# Variants of a minibinder against ribosomal protein bS6

The target is small ribosomal subunit protein bS6 from Gammaproteobacteria.

Target sequence: MRHYEIVFLVHPDQSEQVSGMIERYTASIEAGEGKVHRMEDWGRRQLAYPINKIHKAHYILMNVECSQDVLDELNSTFRYNDAVLRSLVVRRDEAITAESPIMKIENADKADKEARERRNAAKAKADEAKAADDAAKAAAKAAEAPAEDVVEAAKSEGEE

Starting binder sequence: GLSREEFRRRFEAGAREVEREEGVRLSDEEKERIYRLARFLGVDPFRTSDQSIEILFLRFQPEVEAELAGLEGFDMNEAVYELVSIVEHMR

Modelled complex:
């Protein structure tokens, strides 16, 4: 058993297959009595240099502990899976479980986006509540102004 | 940023430390080609993470493979492994 760091790039049109790919690769590693110590989904990222006219790819990082036989099978899978554009496998001296610097940046950006969306939603609710309150005040004012018309309309609708 | 001379000096010291730690010898040609790749890719030992080095190798794979052409038993995976290790010692 040795430790490996794997980075592979998935065609952006095949991003929906990524979770299933990770599940199968994890199962293969575990079936060979290995372990996945870190898995990070870096999402679709812009390529500075196109690969086969593709300008984005879905990046996956995995730190695994596995035998050479399992690693050879994974490499064969990467080679023959048309959804995998590129792959890199680098030996490591130890298990790595800590969040990568790239993932830290991605998580911070996601948190900022979510915070902004919550503020926008709260503002929209506040604006909606104010609009409803303004409408209620306008309705009340209109009802006061035509007092005799309101009373006569109420009698004609009432059967008692 | 490091000067060209200081980068080279740190690189050579890092390579010696890697050879000591791993109990291996990198040929002079292997070290020179890894050095040229580090320069071509714009690796900065204080700003470029291990994963960023991996991404750079993937992005420029044809250029990396061309640089490593003719080295027996020393492919892109070996070059990344050794460069990451060397850069860790340059920090």

Every structure and outcome here is a computed prediction, not a laboratory measurement.

1. Binder Q51, in helix 3, hydrogen-bonds to target E5 and rests against W42 and L61. Does Q51L reduce the binder's predicted hold on the target? Yes, the hold is reduced, so the starting sequence remains the working design. The mutant has no reliable placement on the target. Leucine could still offer a nonpolar surface, but it cannot donate a side-chain hydrogen bond to E5, which may be the loss that matters.

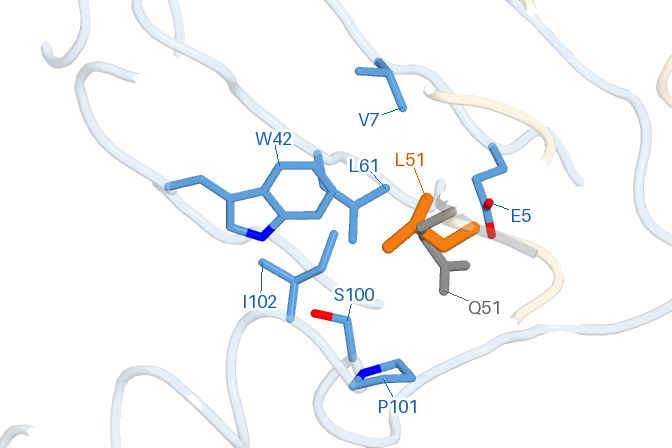
Q51L near target E5, W42 and L61, with the old side chain gray, the new one orange and target residues blue. Only one of the repeated predictions is pictured each time, with dashes for its possible hydrogen bonds; only those that persist from model to model count as bonds in the text.

2. Binder D50, also in helix 3, forms a salt bridge with target R92. How does D50Y fare against the working design? It is predicted to fare worse and is set aside. The model cannot settle on a bound arrangement. The likely cause is that a bulky, neutral ring replaces the negative charge that pairs with arginine.

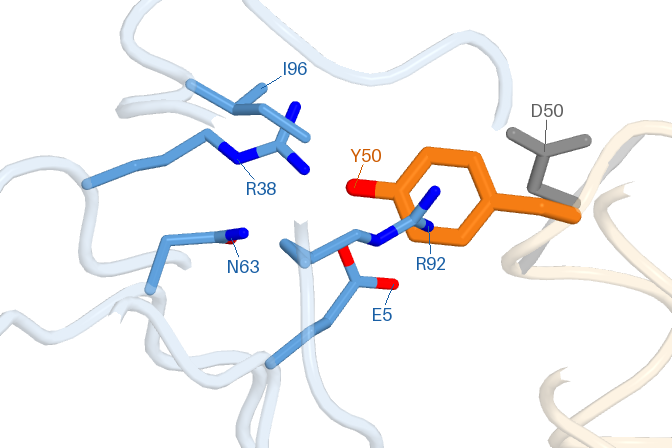
D50Y laid onto the working design's pose, near target E5, R38 and R92.

3. Binder Y81, in helix 4, lies against target V90 and R91. If the binder carries Y81E, does predicted binding get stronger? No, it weakens instead, and tyrosine stays. The mutant's position is uncertain. Glutamate might in principle pair with R91, but it probably cannot replace the broad ring that covers this stretch of target strand.

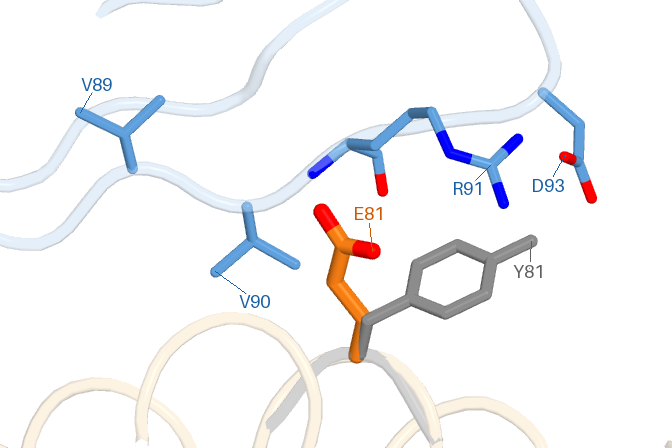
Y81E overlaid on the working design's pose, beside target V90, R91 and D93.

4. Binder N77, in helix 4, only grazes target L88 and V89. Does N77Y loosen the modelled hold? Yes, it does, and the change is dropped. No dependable complex emerges, so no new contacts explain the result. One possibility is that the space beside the target strand is too narrow for an aromatic ring.

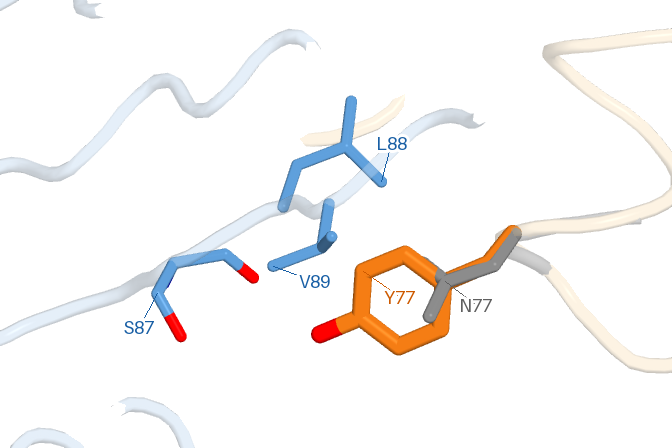
N77Y placed on the working design's pose, next to target S87, L88 and V89.

5. Binder S85, in helix 4, makes no consistent contact with the target. How does S85K compare with the working design? It fares far better in the prediction and becomes the working design. K85 forms a salt bridge with target D93, and binder N77 now settles against target V89. Lysine seems to span a gap that serine cannot, bringing a positive charge to an acidic loop residue.

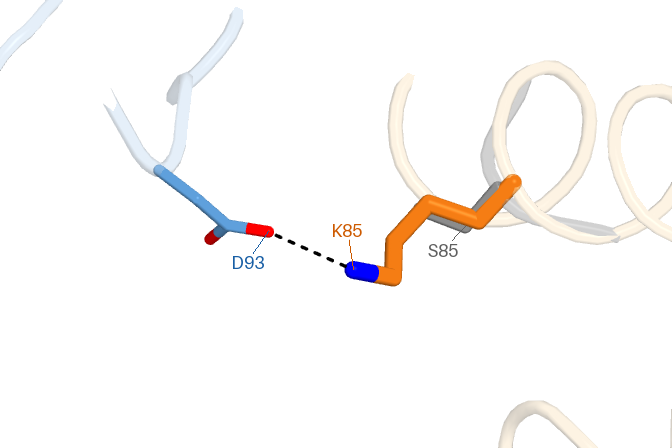
S85K with target D93.

6. Binder M76, in helix 4, leans on target L88. With M76A, is binding expected to strengthen? No, it is expected to weaken, so methionine stays. A76 has no lasting target contact, and the interface rearranges. Binder Q51 and Q61 gain hydrogen bonds to the target backbone at I102 and S87, and binder E54 meets target V90. However, binder S49 leaves target P101, binder D50 loses its bridge to target R92, and Q51 loses its hydrogen bond to target E5. Methionine's reach may help keep the whole binder seated.

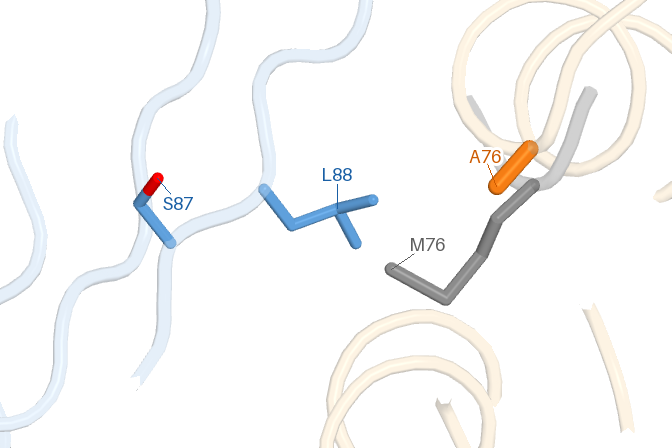
M76A beside target S87 and L88.

7. Binder V80, in helix 4, touches target L88 and V90. Does V80A reduce the computed hold? No, the hold becomes firmer, and the working design is now S85K/V80A. A80 keeps only the L88 contact. Binder E54 lies against target V90 but gives up its salt bridge to target R92, while binder E88 gains one to that arginine. A smaller side chain plausibly lets helix 4 sit more comfortably against the strand.

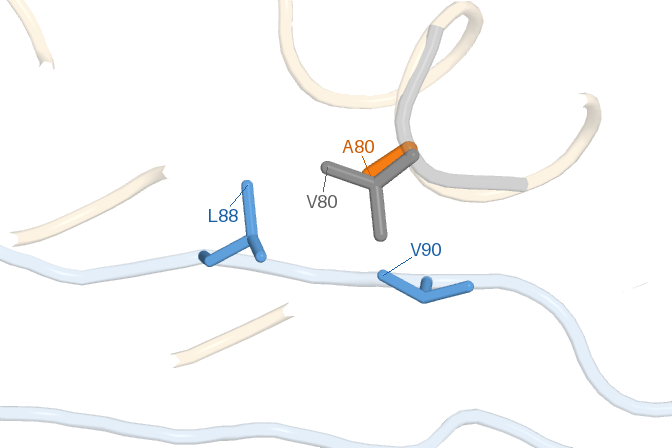
V80A with target L88 and V90.

8. Binder E54, in helix 3, fits against target E5, V7, L88 and V90, despite sharing a negative charge with E5. How does E54N fare beside the working design? It is predicted to fare far worse and is not kept. The mutant cannot be placed with confidence. Removing the like charge brings no net benefit, perhaps because asparagine is too short to preserve glutamate's packing.

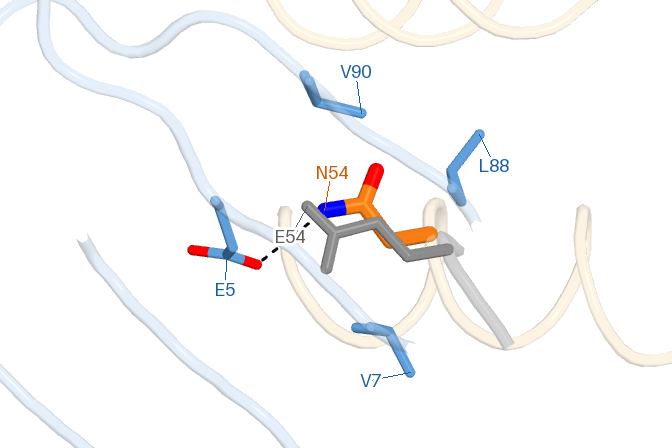
E54N among target E5, V7, L88 and V90.

9. Binder A80 sits against target L88. If the binder carries A80I, does modelled binding get stronger? No, it weakens greatly, and alanine stays. The bound arrangement is unresolved. With alanine ahead of both valine and isoleucine, the simplest reading is that this position has little room for a branched side chain.

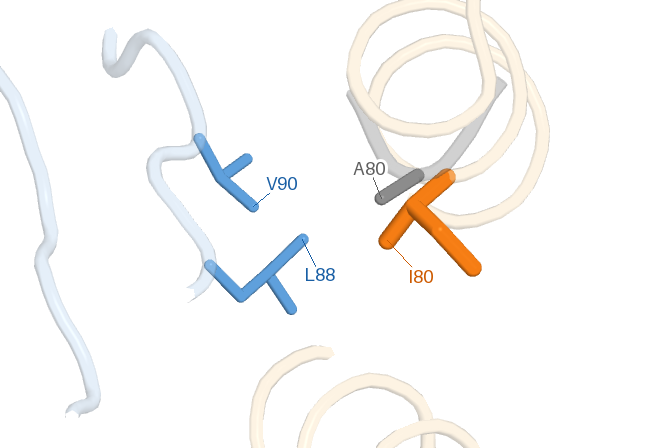
A80I next to target L88 and V90.

10. Binder E54 lies between target E5 and the nonpolar V7, L88 and V90. Does E54W lessen the predicted hold? Yes, by a large margin, so the working design stands. The model finds no convincing way to seat this mutant. Tryptophan often suits nonpolar neighbours, but its rigid double ring may not fit where a slender glutamate does.

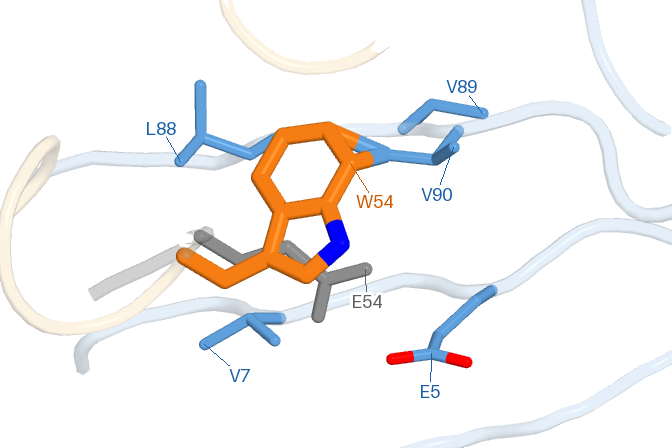
E54W near target E5, V7, L88 and V90.

11. Binder L58, in helix 3, nestles among target V7, L9, R86, S87 and L88, with a backbone hydrogen bond to R86. How does L58F fare relative to the working design? It fares far worse in the model, and leucine is retained. No trustworthy placement results. Both residues are hydrophobic, so the problem is probably shape, with the larger, flat ring failing to match the site.

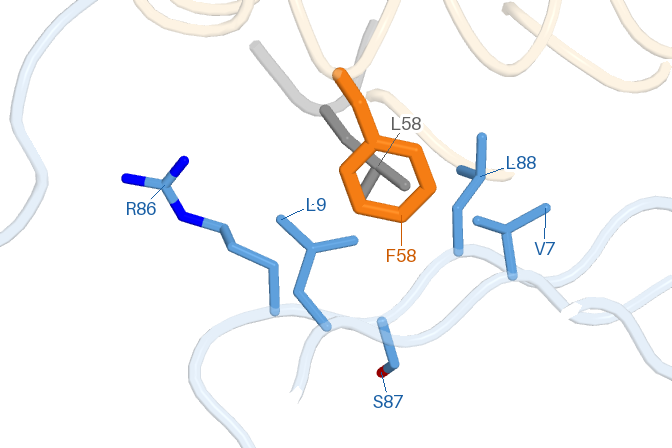
L58F among target V7, L9, R86, S87 and L88.

12. Binder D50 still pairs with target R92. Does D50E strengthen predicted binding? No, it weakens it, and aspartate stays. E50 only brushes R92, binder E88 loses its own bridge to that arginine, and binder R59 loses contact with target A48. The charge is unchanged, which suggests that one extra methylene group is enough to upset the geometry around R92.

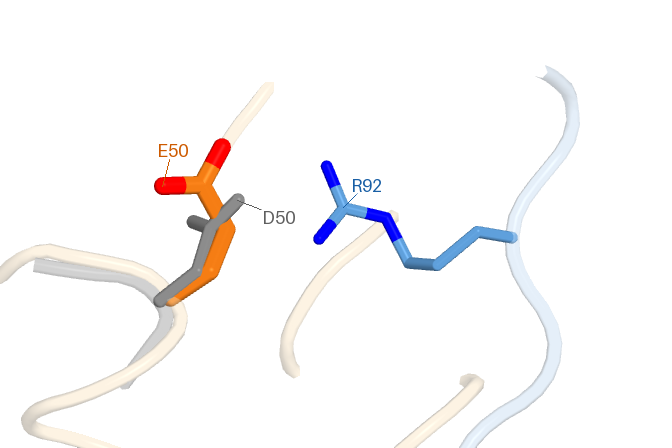
D50E with target R92.

13. Binder E54 contacts target E5, V7, L88 and V90, all on strands. Does E54F reduce the expected hold? Yes, it reduces it sharply, and the change is discarded. The complex is too uncertain to read contacts from. Phenylalanine, tryptophan and asparagine all fall well behind glutamate, so its length and flexibility may matter, although these mutants cannot separate shape from charge.

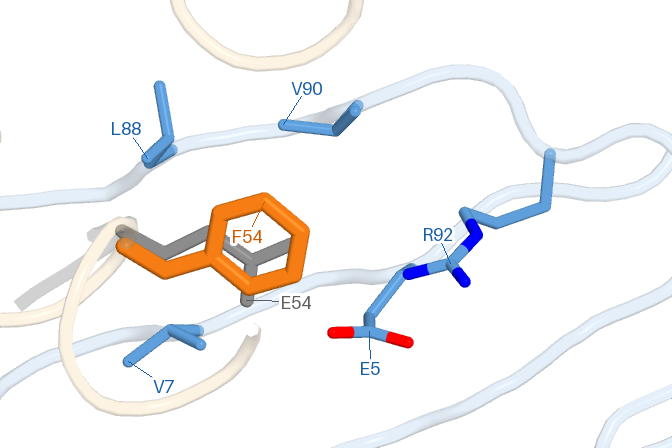
E54F beside target E5, V7, L88, V90 and R92.

14. Binder S49, in the loop before helix 3, touches target P101. How does S49L fare against the working design? The prediction is far worse, so serine stays. The binder has no well-defined position on the target. Leucine may crowd the proline, or it may remove the helix-capping role that serine often plays just ahead of a helix.

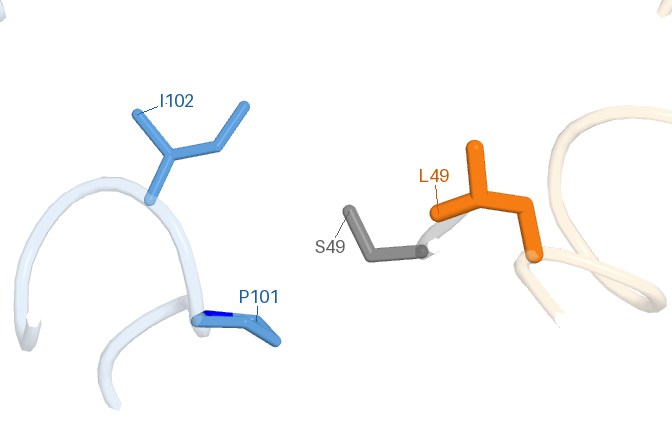
S49L superimposed on the working design's pose, near target P101 and I102.

15. Binder R59, in helix 3, rests on target A48. If the binder carries R59E, does computed binding get stronger? Yes, it gets much stronger, and the working design becomes S85K/V80A/R59E. E59 lies against target L47 and A48, hydrogen-bonds to target Y59 and makes a backbone hydrogen bond with target R86. Binder Q51 loses its packing against target E5 but retains the hydrogen bond. A carboxylate is a good acceptor for a tyrosine hydroxyl, and it probably suits the neighbourhood of R86 better than another positive charge does.

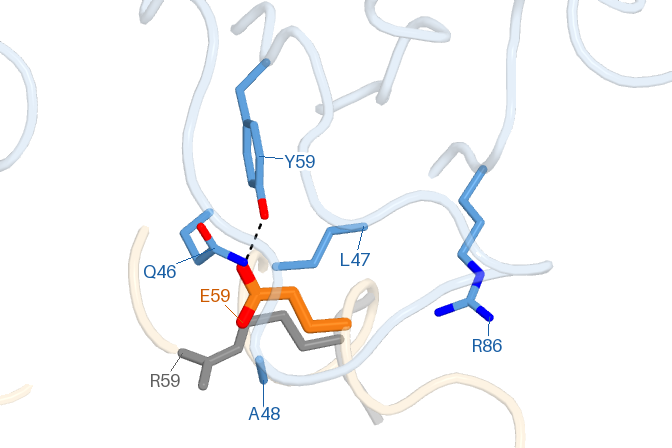
R59E among target L47, A48, Y59 and R86.

16. Binder N77 now rests against target V89 and hydrogen-bonds to its backbone. Does N77I reduce the predicted hold? Yes, the hold is greatly reduced, and asparagine stays. I77 makes only glancing contact with target L88 and V89. Packing also disappears between binder E54 and target V7, binder E63 and target Y49, and binder A80 and target L88. Neither isoleucine nor tyrosine has asparagine's amide, which likely helps tie helix 4 to the strand backbone.

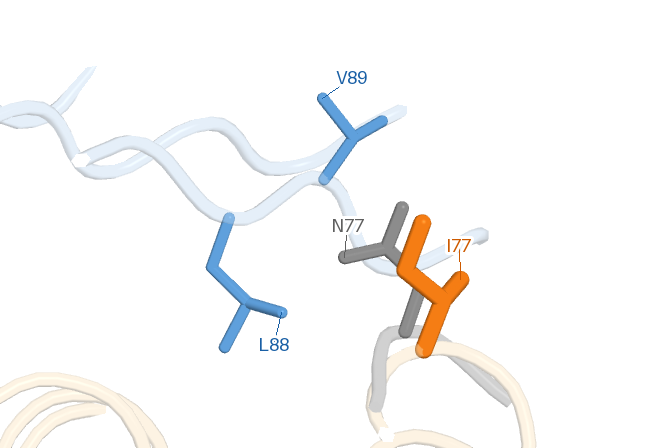
N77I next to target L88 and V89.

The best design overall is R59E/V80A/S85K, which is predicted to bind far better than the start and has a confidently modelled interface.

Final binder sequence: GLSREEFRRRFEAGAREVEREEGVRLSDEEKERIYRLARFLGVDPFRTSDQSIEILFLEFQPEVEAELAGLEGFDMNEAAYELVKIVEHMR

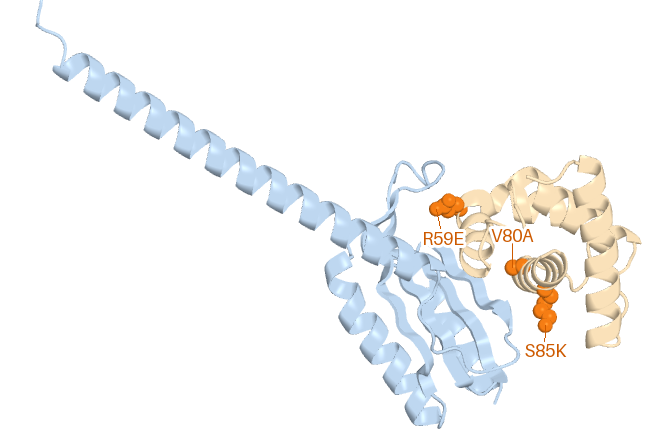
The whole final complex, with the target pale blue, the binder pale orange and the side chains of R59E/V80A/S85K as orange spheres.

The predictions favor a binder whose helices 3 and 4 cover the target's strands with closely fitted side chains. On the binder, that means leucine at 58 by target V7 and L9, methionine at 76 and a small alanine at 80 against target L88, and tyrosine at 81 over target V90 and R91. Glutamate is preferred at 54 despite the nearby target E5.

Around this packing, they favor polar partners of suitable reach: binder D50 for target R92, binder K85 for target D93, binder E59 for target Y59, and the amides of binder Q51 and N77 for target E5 and the V89 backbone. They argue against extra bulk at binder positions 49, 54, 58 and 80, shorter side chains at 54 and 76, hydrophobic replacements for either amide, an acid in place of the ring at 81, and either a ring or a longer acid at 50.